The target is a DUF3781 domain-containing protein: MNNYKIEILDKICYTELVFARINKKLSLQLSKEKIIEMIDAIILETNEEQFQKEGKNIYITNKEKNIRLTINSYTNRIITADQLNKLKEKTTNKPTK

The starting binder is a nanobody, numbered sequentially along its chain: EVQLLESGGGLVQAGDSLRLSCAASGRTSSGRRDGWFRQAPGKEREFVAAIFTIIGMTYYADSVKGRFTISRDNAKNTVYLQMNSLKPEDTAIYYCAAGVPGPSDDGGEYYGIQYWGQGTQVTVSS

In silico complex, binder last:
């Protein structure tokens, strides 16, 4: 769309607890600073066509990184990050050609 | 409170180079993220470049890759944007931005882009 990416980068914020949640959900052991830089990089790299506002949340889906970010649009807080393949069990997880 | 002061803008011809500087003063901390954004007349502000100090990575908008280089001098608390092979479409007000941990006492630190410079004009004539 227009400038969701810039607004999100300008206003995104983190609570102390979300860093542990992100590490757990993504099976990582990154420092707070590395998580922040990873999230910024995902937002920068993801086409705005993959930003979906639904209710109070903005979902940013990056298929290449296998990550979806969930951000509260009212508070601008990142809520969680999920692996896309864990959102799908085993129905159509086929390799590419 | 962080104050950002851009410098180095001006009028140049297509193909020329310019180096922008963004000096930060006031409270600073490790883990600061720095970036450059620009806004041409009648257009929305757009991302140009970012430098991530902890992982040591730089990122660029596709329109400037290979021509622009962001760097940082931590001793001077200054971020630079080296702009080579300038084109008329690079004409814009260039803003530096910095995300620093906020002085929040309410339950944690905030790591957004929280401070913007006043902007410096870059004009590229053909």
């Amino acid at each position: 769309m227009n400038n969701y990416k810039i607004e999100i980068l300008d206003k995104i914020c983190y609570t102390e607890l979300v860093f542990a949640r992100i590490n757990k959900k993504l099976s990582l052991q990154l420092s707070k600073e590395k998580i922040i830089e990873m999230i910024d990089a995902i937002i920068l790299e993801t086409n705005e066509e993959q930003f979906q506002k639904e209710g109070k949340n903005i979902y940013i889906t990056n298929k290449e990184k296998n990550i979806r970010l969930t951000i509260n649009s009212y508070t601008n807080r990142i809520i969680t990050a999920d692996q896309l393949n864990k959102l799908k069990e085993k129905t159509t997880n086929k390799p590419t050609k | 409170e962080v104050q950002l002061l851009e410098s180095g803008g001006g009028l140049v011809q297509a193909g020329d180079s310019l180096r922008l500087s963004c000096a930060a003063s006031g409270r600073t901390s490790s883990g600061r993220r720095d970036g450059w954004f620009r806004q041409a007349p009648g257009k929305e502000r757009e991302f140009v470049a970012a430098i991530f100090t902890i992982i040591g990575m730089t990122y660029y908008a596709d329109s400037v890759k290979g021509r622009f280089t962001i760097s940082r001098d931590n001793a001077k608390n200054t971020v630079y944007l080296q702009m080579n092979s300038l084109k008329p479409e690079d004409t814009a007000i260039y803003y530096c931005a910095a995300g620093v941990p906020g002085p929040s006492d309410d339950g944690g630190e905030y790591y957004g882009i929280q401070y913007w410079g006043q902007g410096t004009q870059v004009t590229v004539s053909s």

All structures and effects on binding described here are computed estimates, presumably reasonable but not measured.

## Candidate 1: position 111

Tyr111→Ile, in the binder's CDR3, is predicted to leave binding about unchanged. Either side chain only grazes target Ile12, so there seems little to lose in this pose. The starting design remains the running best.

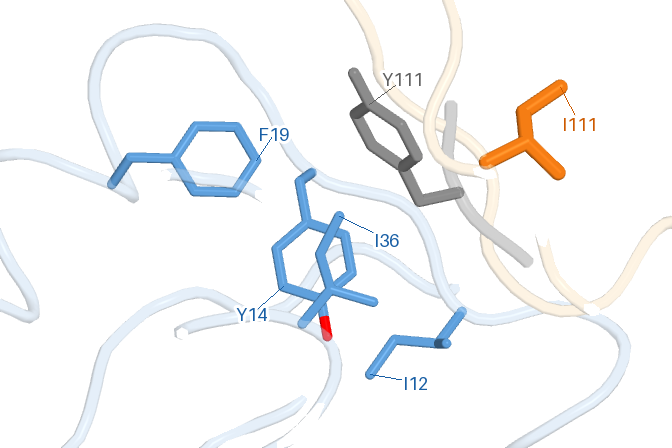
Tyr111→Ile beside target Ile12, Tyr14, Phe19 and Ile36, with the old side chain gray, the new one orange and target residues blue. Here and below, any dashes link polar atoms that lie close in one sampled model; only those that persist from model to model count as bonds in the text.

## Candidate 2: position 32

With Arg32→Tyr in CDR1, the nanobody is predicted to bind more tightly. The arginine has no steady partner, whereas the tyrosine rests against target Glu33 and Ile36. Its ring probably covers the nonpolar parts of this helix better than a flexible, charged chain. The mutation is kept.

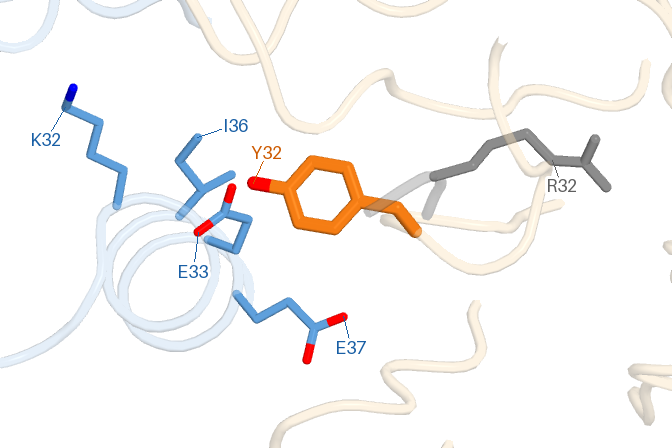
Arg32→Tyr beside target Lys32, Glu33, Ile36 and Glu37.

## Candidate 3: positions 32, 59, 101 and 111

Tyr32→Thr, Tyr59→Trp, Pro101→Leu and Tyr111→Arg are together predicted to be damaging. Thr32 gives up the packing on target Glu33 and Ile36, and Trp59 loses a hydrogen bond to target Glu45, although Leu101 reaches target Ile36. In the running best, binder Tyr111 now pairs with the backbone of target Tyr14 and contacts target Glu16, Phe19 and Lys32; arginine retains none of this. Any of these losses may contribute.

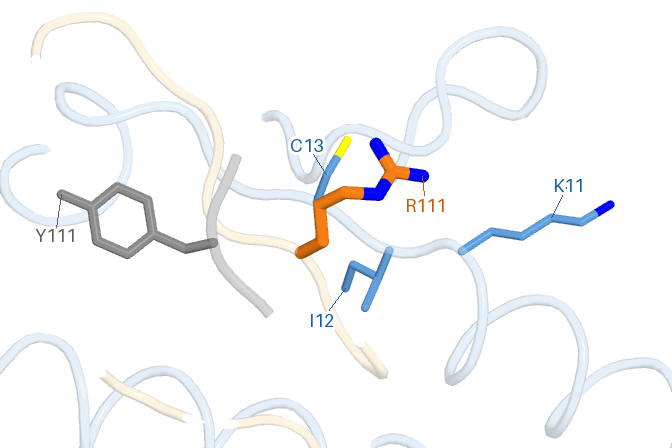
Tyr111→Arg near target Lys11, Ile12 and Cys13, with the old binder laid onto the new pose.

## Candidate 4: position 54

Ile54→Leu in CDR2 is predicted to be advantageous and joins the running best. Both isomers lie against target Glu33, Lys34 and Glu37 and bond to Glu37 through their backbone. Elsewhere, binder Phe47 gains contact with target Ile6, but the local contacts do not explain the improvement.

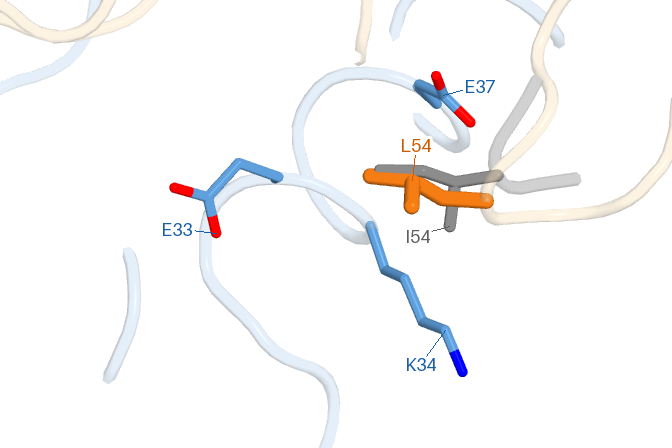
Ile54→Leu beside target Glu33, Lys34 and Glu37.

## Candidate 5: positions 52 and 114

The candidate carrying Phe52→Leu and Gln114→Tyr is predicted to bind more weakly. In CDR2, Phe52 spans target Glu37, Asp40, Ala41 and Leu44, and the smaller leucine here misses Leu44. In CDR3, Tyr114 loses the glutamine's light touch on target Leu9 and Asp10. The salt bridge from binder Arg45 to target Asp10 also disappears. Neither mutation can be blamed alone.

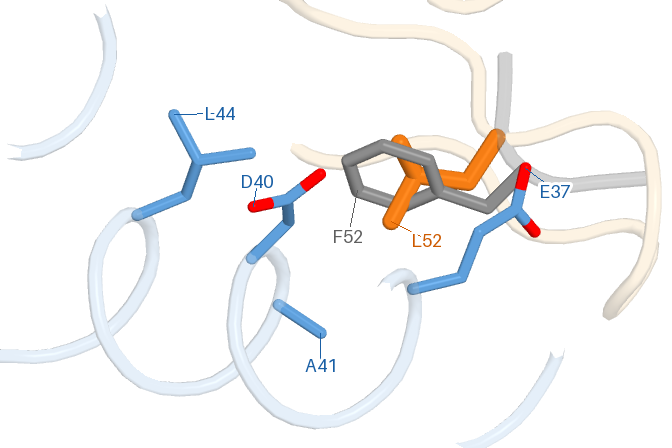
Phe52→Leu beside target Glu37, Asp40, Ala41 and Leu44.

## Candidate 6: position 53

Thr53→Arg in CDR2 is predicted to be strongly damaging. Like threonine, the arginine only brushes target Glu37, forming no salt bridge despite the opposite charge. Binder Arg45, Phe47 and Ile55 lose contacts with target Asp10, Ile6 and Lys34, respectively, suggesting an indirect cost in this sequence background.

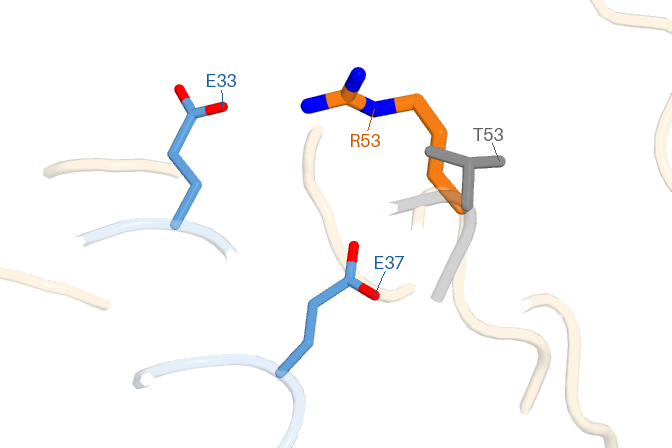
Thr53→Arg beside target Glu33 and Glu37.

## Candidate 7: positions 52, 54, 59 and 107

Combining Phe52→Arg, Leu54→Arg, Tyr59→Val and Gly107→Phe gives a nanobody predicted to bind far more weakly. It cannot be placed reliably on the target, so its contacts are unknown. The first three positions previously cover the target helix from Glu33 to Glu45, and adding two charges while removing the tyrosine ring plausibly disrupts that packing.

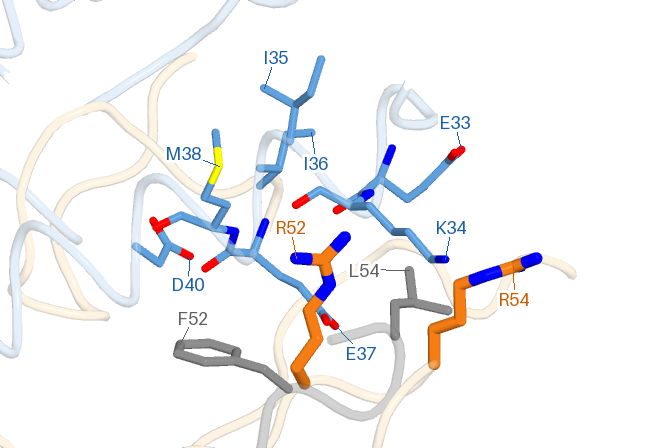
Phe52→Arg and Leu54→Arg laid onto the earlier pose, near target Glu33, Lys34, Glu37 and Asp40.

## Candidate 8: positions 55 and 114

Ile55→Ser with Gln114→Tyr is predicted to be very damaging. Serine hydrogen-bonds to target Glu37 but lacks isoleucine's packing there and on target Lys34. Tyr114 now lies against target Leu9 and Asp10, yet binder Arg45 loses its salt bridge, and binder Tyr32 and Arg33 lose some packing. The gains apparently fail to offset the losses.

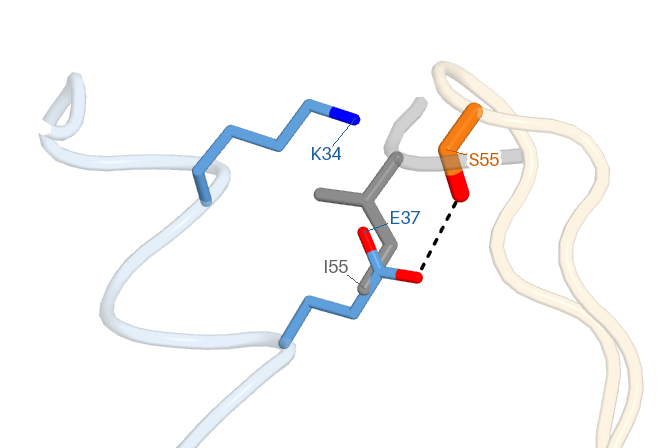
Ile55→Ser near target Lys34 and Glu37, with the old binder laid onto the new pose.

## Candidate 9: positions 99 and 114

With Gly99→Arg and Gln114→Tyr, both in CDR3, weaker binding is predicted. Where glycine has no steady contact, Arg99 bonds to the backbone of target Leu9 and forms a salt bridge with target Asp40. However, Tyr114 only skims target Asp10, and binder Arg45 again loses its bridge. That loss accompanies every Tyr114 candidate, which casts suspicion on the tyrosine without isolating it.

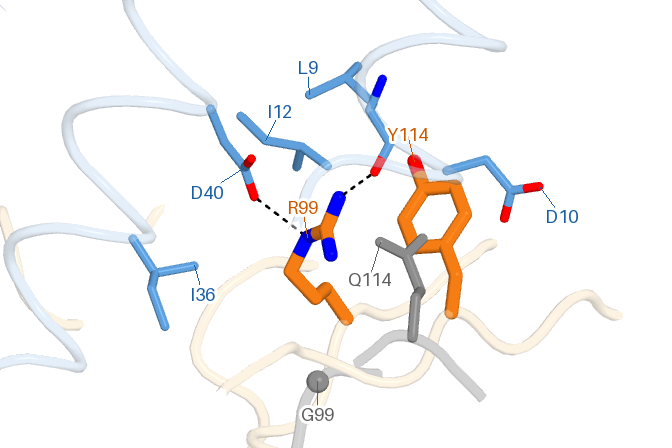
Gly99→Arg and Gln114→Tyr beside target Leu9, Asp10, Ile12, Ile36 and Asp40.

## Candidate 10: positions 101, 108, 109 and 114

The CDR3 mutations Pro101→Gly, Gly108→Leu, Glu109→Ala and Gln114→Asp are predicted to weaken binding greatly. These positions make glancing contacts at most, before or after, but losses elsewhere include the hydrogen bond from binder Tyr110 to target Arg77. Altered loop flexibility, or repulsion between Asp114 and target Asp10, could be responsible.

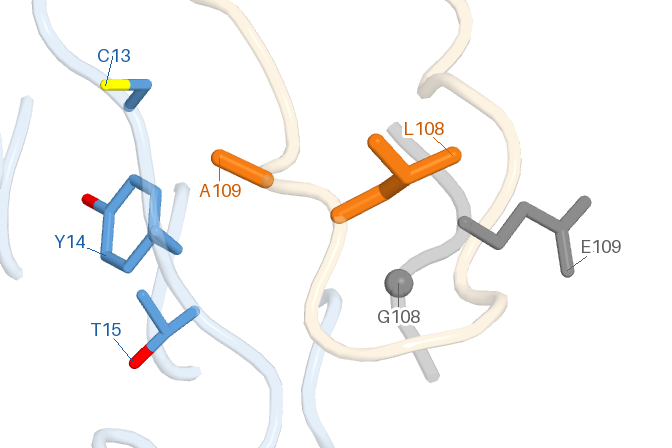
Glu109→Ala and Gly108→Leu near target Cys13, Tyr14 and Thr15, with the old binder laid onto the new pose.

## Candidate 11: positions 107 and 111

Gly107→Asn and Tyr111→Phe yield a candidate predicted to bind more weakly. Position 107 remains without a partner. Phe111 lacks the hydroxyl that presumably bonds to target Glu16 and Lys32, and settles against target Cys13 instead. Binder Tyr110 takes over the backbone pairing with target Tyr14, suggesting that the loop slips.

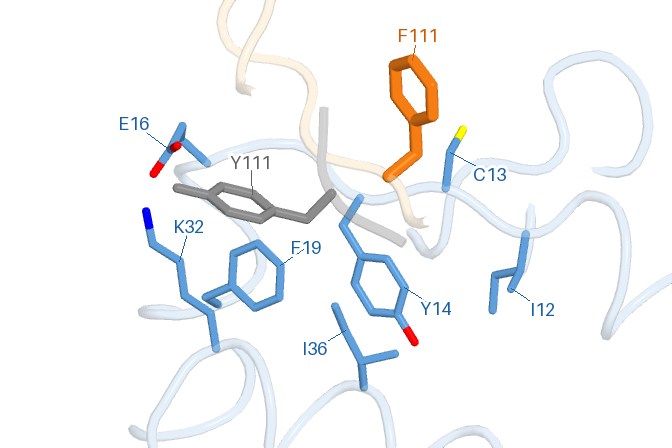
Tyr111→Phe beside target Cys13, Tyr14, Glu16, Phe19 and Lys32.

## Candidate 12: positions 52 and 112

Phe52→Lys together with Gly112→Ala is predicted to be severely damaging. No dependable pose emerges, as in the candidate carrying Arg52. A charge probably suits the patch around target Ala41 and Leu44 poorly, although the added methyl at 112, near target Ile12, Tyr14 and Ile36, may also interfere.

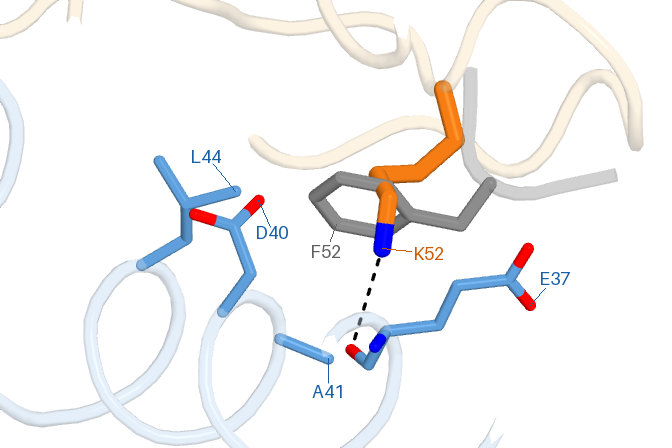
Phe52→Lys with target Glu37, Asp40, Ala41 and Leu44.

## Candidate 13: positions 30 and 52

Much weaker binding is predicted for Ser30→Asn with Phe52→Leu. Neither residue at 30 engages the target, while Leu52 retains only target Asp40 and Ala41. The pose shifts, and binder Tyr32, Arg33 and Ile55 lose packing along the helix. Candidate 4 is still the running best.

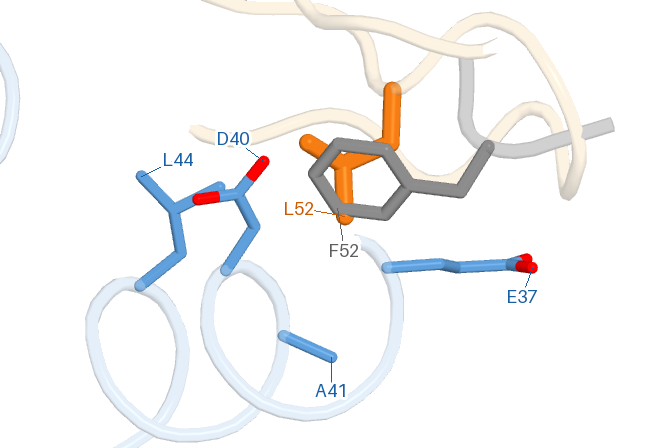
Phe52→Leu with target Glu37, Asp40, Ala41 and Leu44.

## Candidate 14: positions 52, 55, 99 and 107

With Phe52→Leu, Ile55→Ser, Gly99→Arg and Gly107→Thr, the nanobody is predicted to bind more tightly, and all four are carried forward. Leu52 now reaches target Leu44, and Ser55 bonds to target Glu37 through both backbone and side chain. Arg99 bonds to the backbone of target Leu9, Asp10 and Ile12, where exposed carbonyls at a helix end would suit its guanidinium group. Thr107, like glycine, has no steady contact.

Binder Tyr32 loses its packing, but binder Arg33 and Phe37 gain target Leu9. Three of these mutations appear in earlier, unfavorable candidates, so their value seems to depend on their companions.

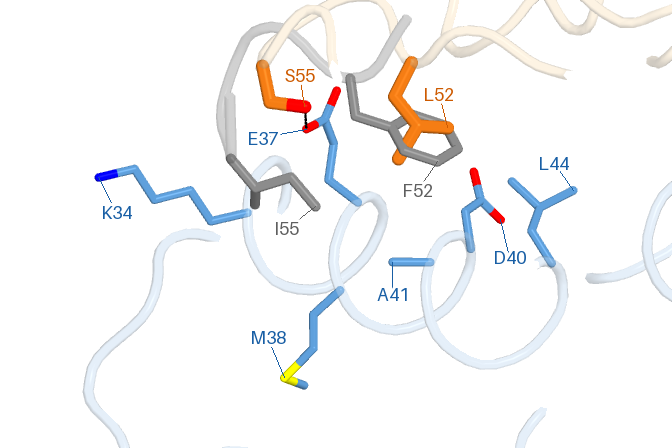
Phe52→Leu and Ile55→Ser beside target Lys34, Glu37, Asp40, Ala41 and Leu44.

## Candidate 15: positions 53 and 101

Thr53→Arg and Pro101→Leu are jointly predicted to be advantageous, giving a new running best. Arg53 simply preserves threonine's backbone bond to target Glu37. Leu101 meets target Ile36 where proline has no steady contact, and binder Tyr32 returns to the helix at target Ile36 and Asp40. Better hydrophobic cover is a plausible cause, though both mutations occur in unfavorable candidates on earlier backgrounds and neither is isolated here.

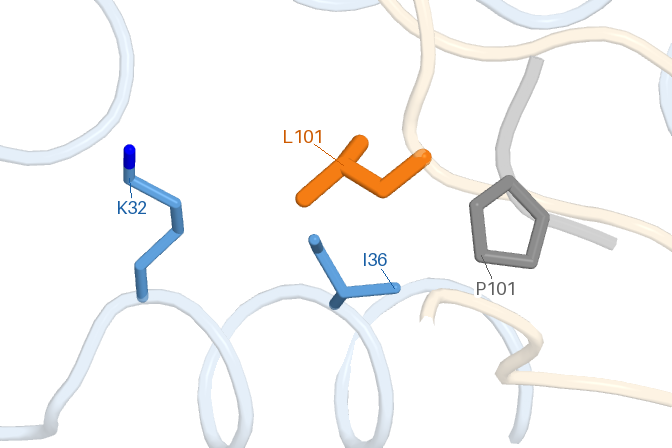
Pro101→Leu beside target Lys32 and Ile36.

## Candidate 16: positions 31, 57, 103 and 104

Gly31→Val, Met57→Ser, Pro103→Tyr and Ser104→Asp are collectively predicted to be highly damaging. Tyr103 gains a faint contact with target Glu16, Asp104 loses one with target Cys13, and the others remain unengaged. The cost seems indirect: binder Tyr110 finds new partners, but Tyr32 and Leu52 leave target Asp40, and binder Phe47 leaves target Leu9.

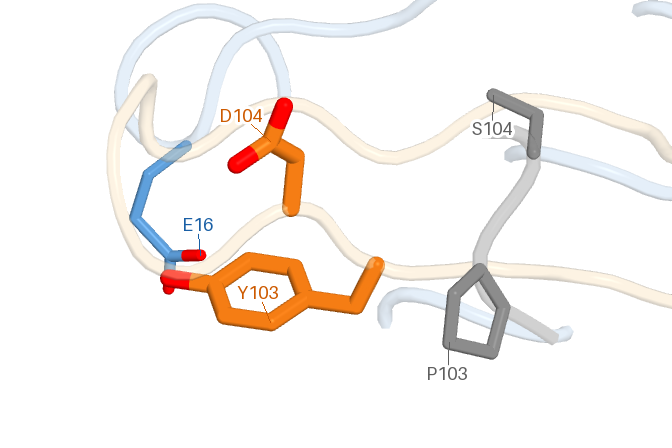
Ser104→Asp and Pro103→Tyr near target Glu16, with the old binder laid onto the new pose.

## The overall best and the target's preferences

Candidate 15 is the overall best, predicted to bind far more tightly than the start. It carries Arg32→Tyr, Phe52→Leu, Thr53→Arg, Ile54→Leu, Ile55→Ser, Gly99→Arg, Pro101→Leu and Gly107→Thr.

Its sequence is: EVQLLESGGGLVQAGDSLRLSCAASGRTSSGYRDGWFRQAPGKEREFVAAILRLSGMTYYADSVKGRFTISRDNAKNTVYLQMNSLKPEDTAIYYCAARVLGPSDDTGEYYGIQYWGQGTQVTVSS

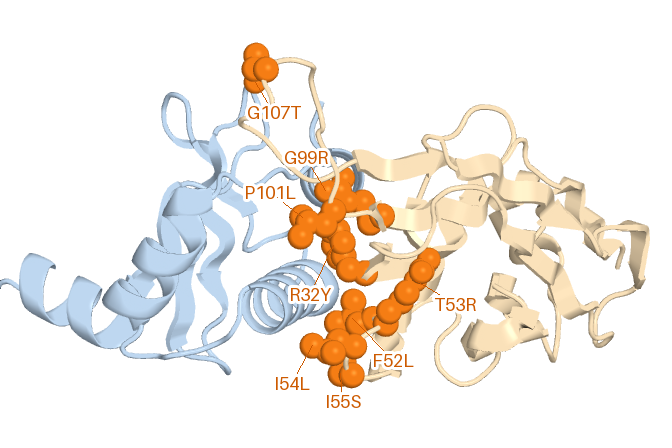
The final complex, with the target pale blue, the binder pale orange and side chains that differ from the start as orange spheres.

The predictions favor a binder that covers the target's Glu33–Glu45 helix with aromatic and aliphatic side chains: Tyr32, Leu52, Leu54, Tyr59 and Leu101. Only the gains from Tyr32 and Leu54 are shown by single mutations. Framework Phe37 and Phe47 extend this cover over target Ile6, Leu9 and Leu44.

The favored polar anchors are the binder's 53–55 backbone and Ser55 hydroxyl on target Glu37, Arg33 on target Asp40, Arg99 on the backbone of target Asp10 and Ile12, and Gln114 and Trp116 on target Asp10. Binder Tyr110 and Tyr111 hold the target's Cys13–Thr15 loop.

The predictions disfavor combinations that put a positive charge at binder position 52, replace Gln114, or remove Tyr111 once it is engaged. Leu52, Arg53, Ser55, Arg99 and Leu101 are favored only in certain combinations and should not be assumed to transfer singly.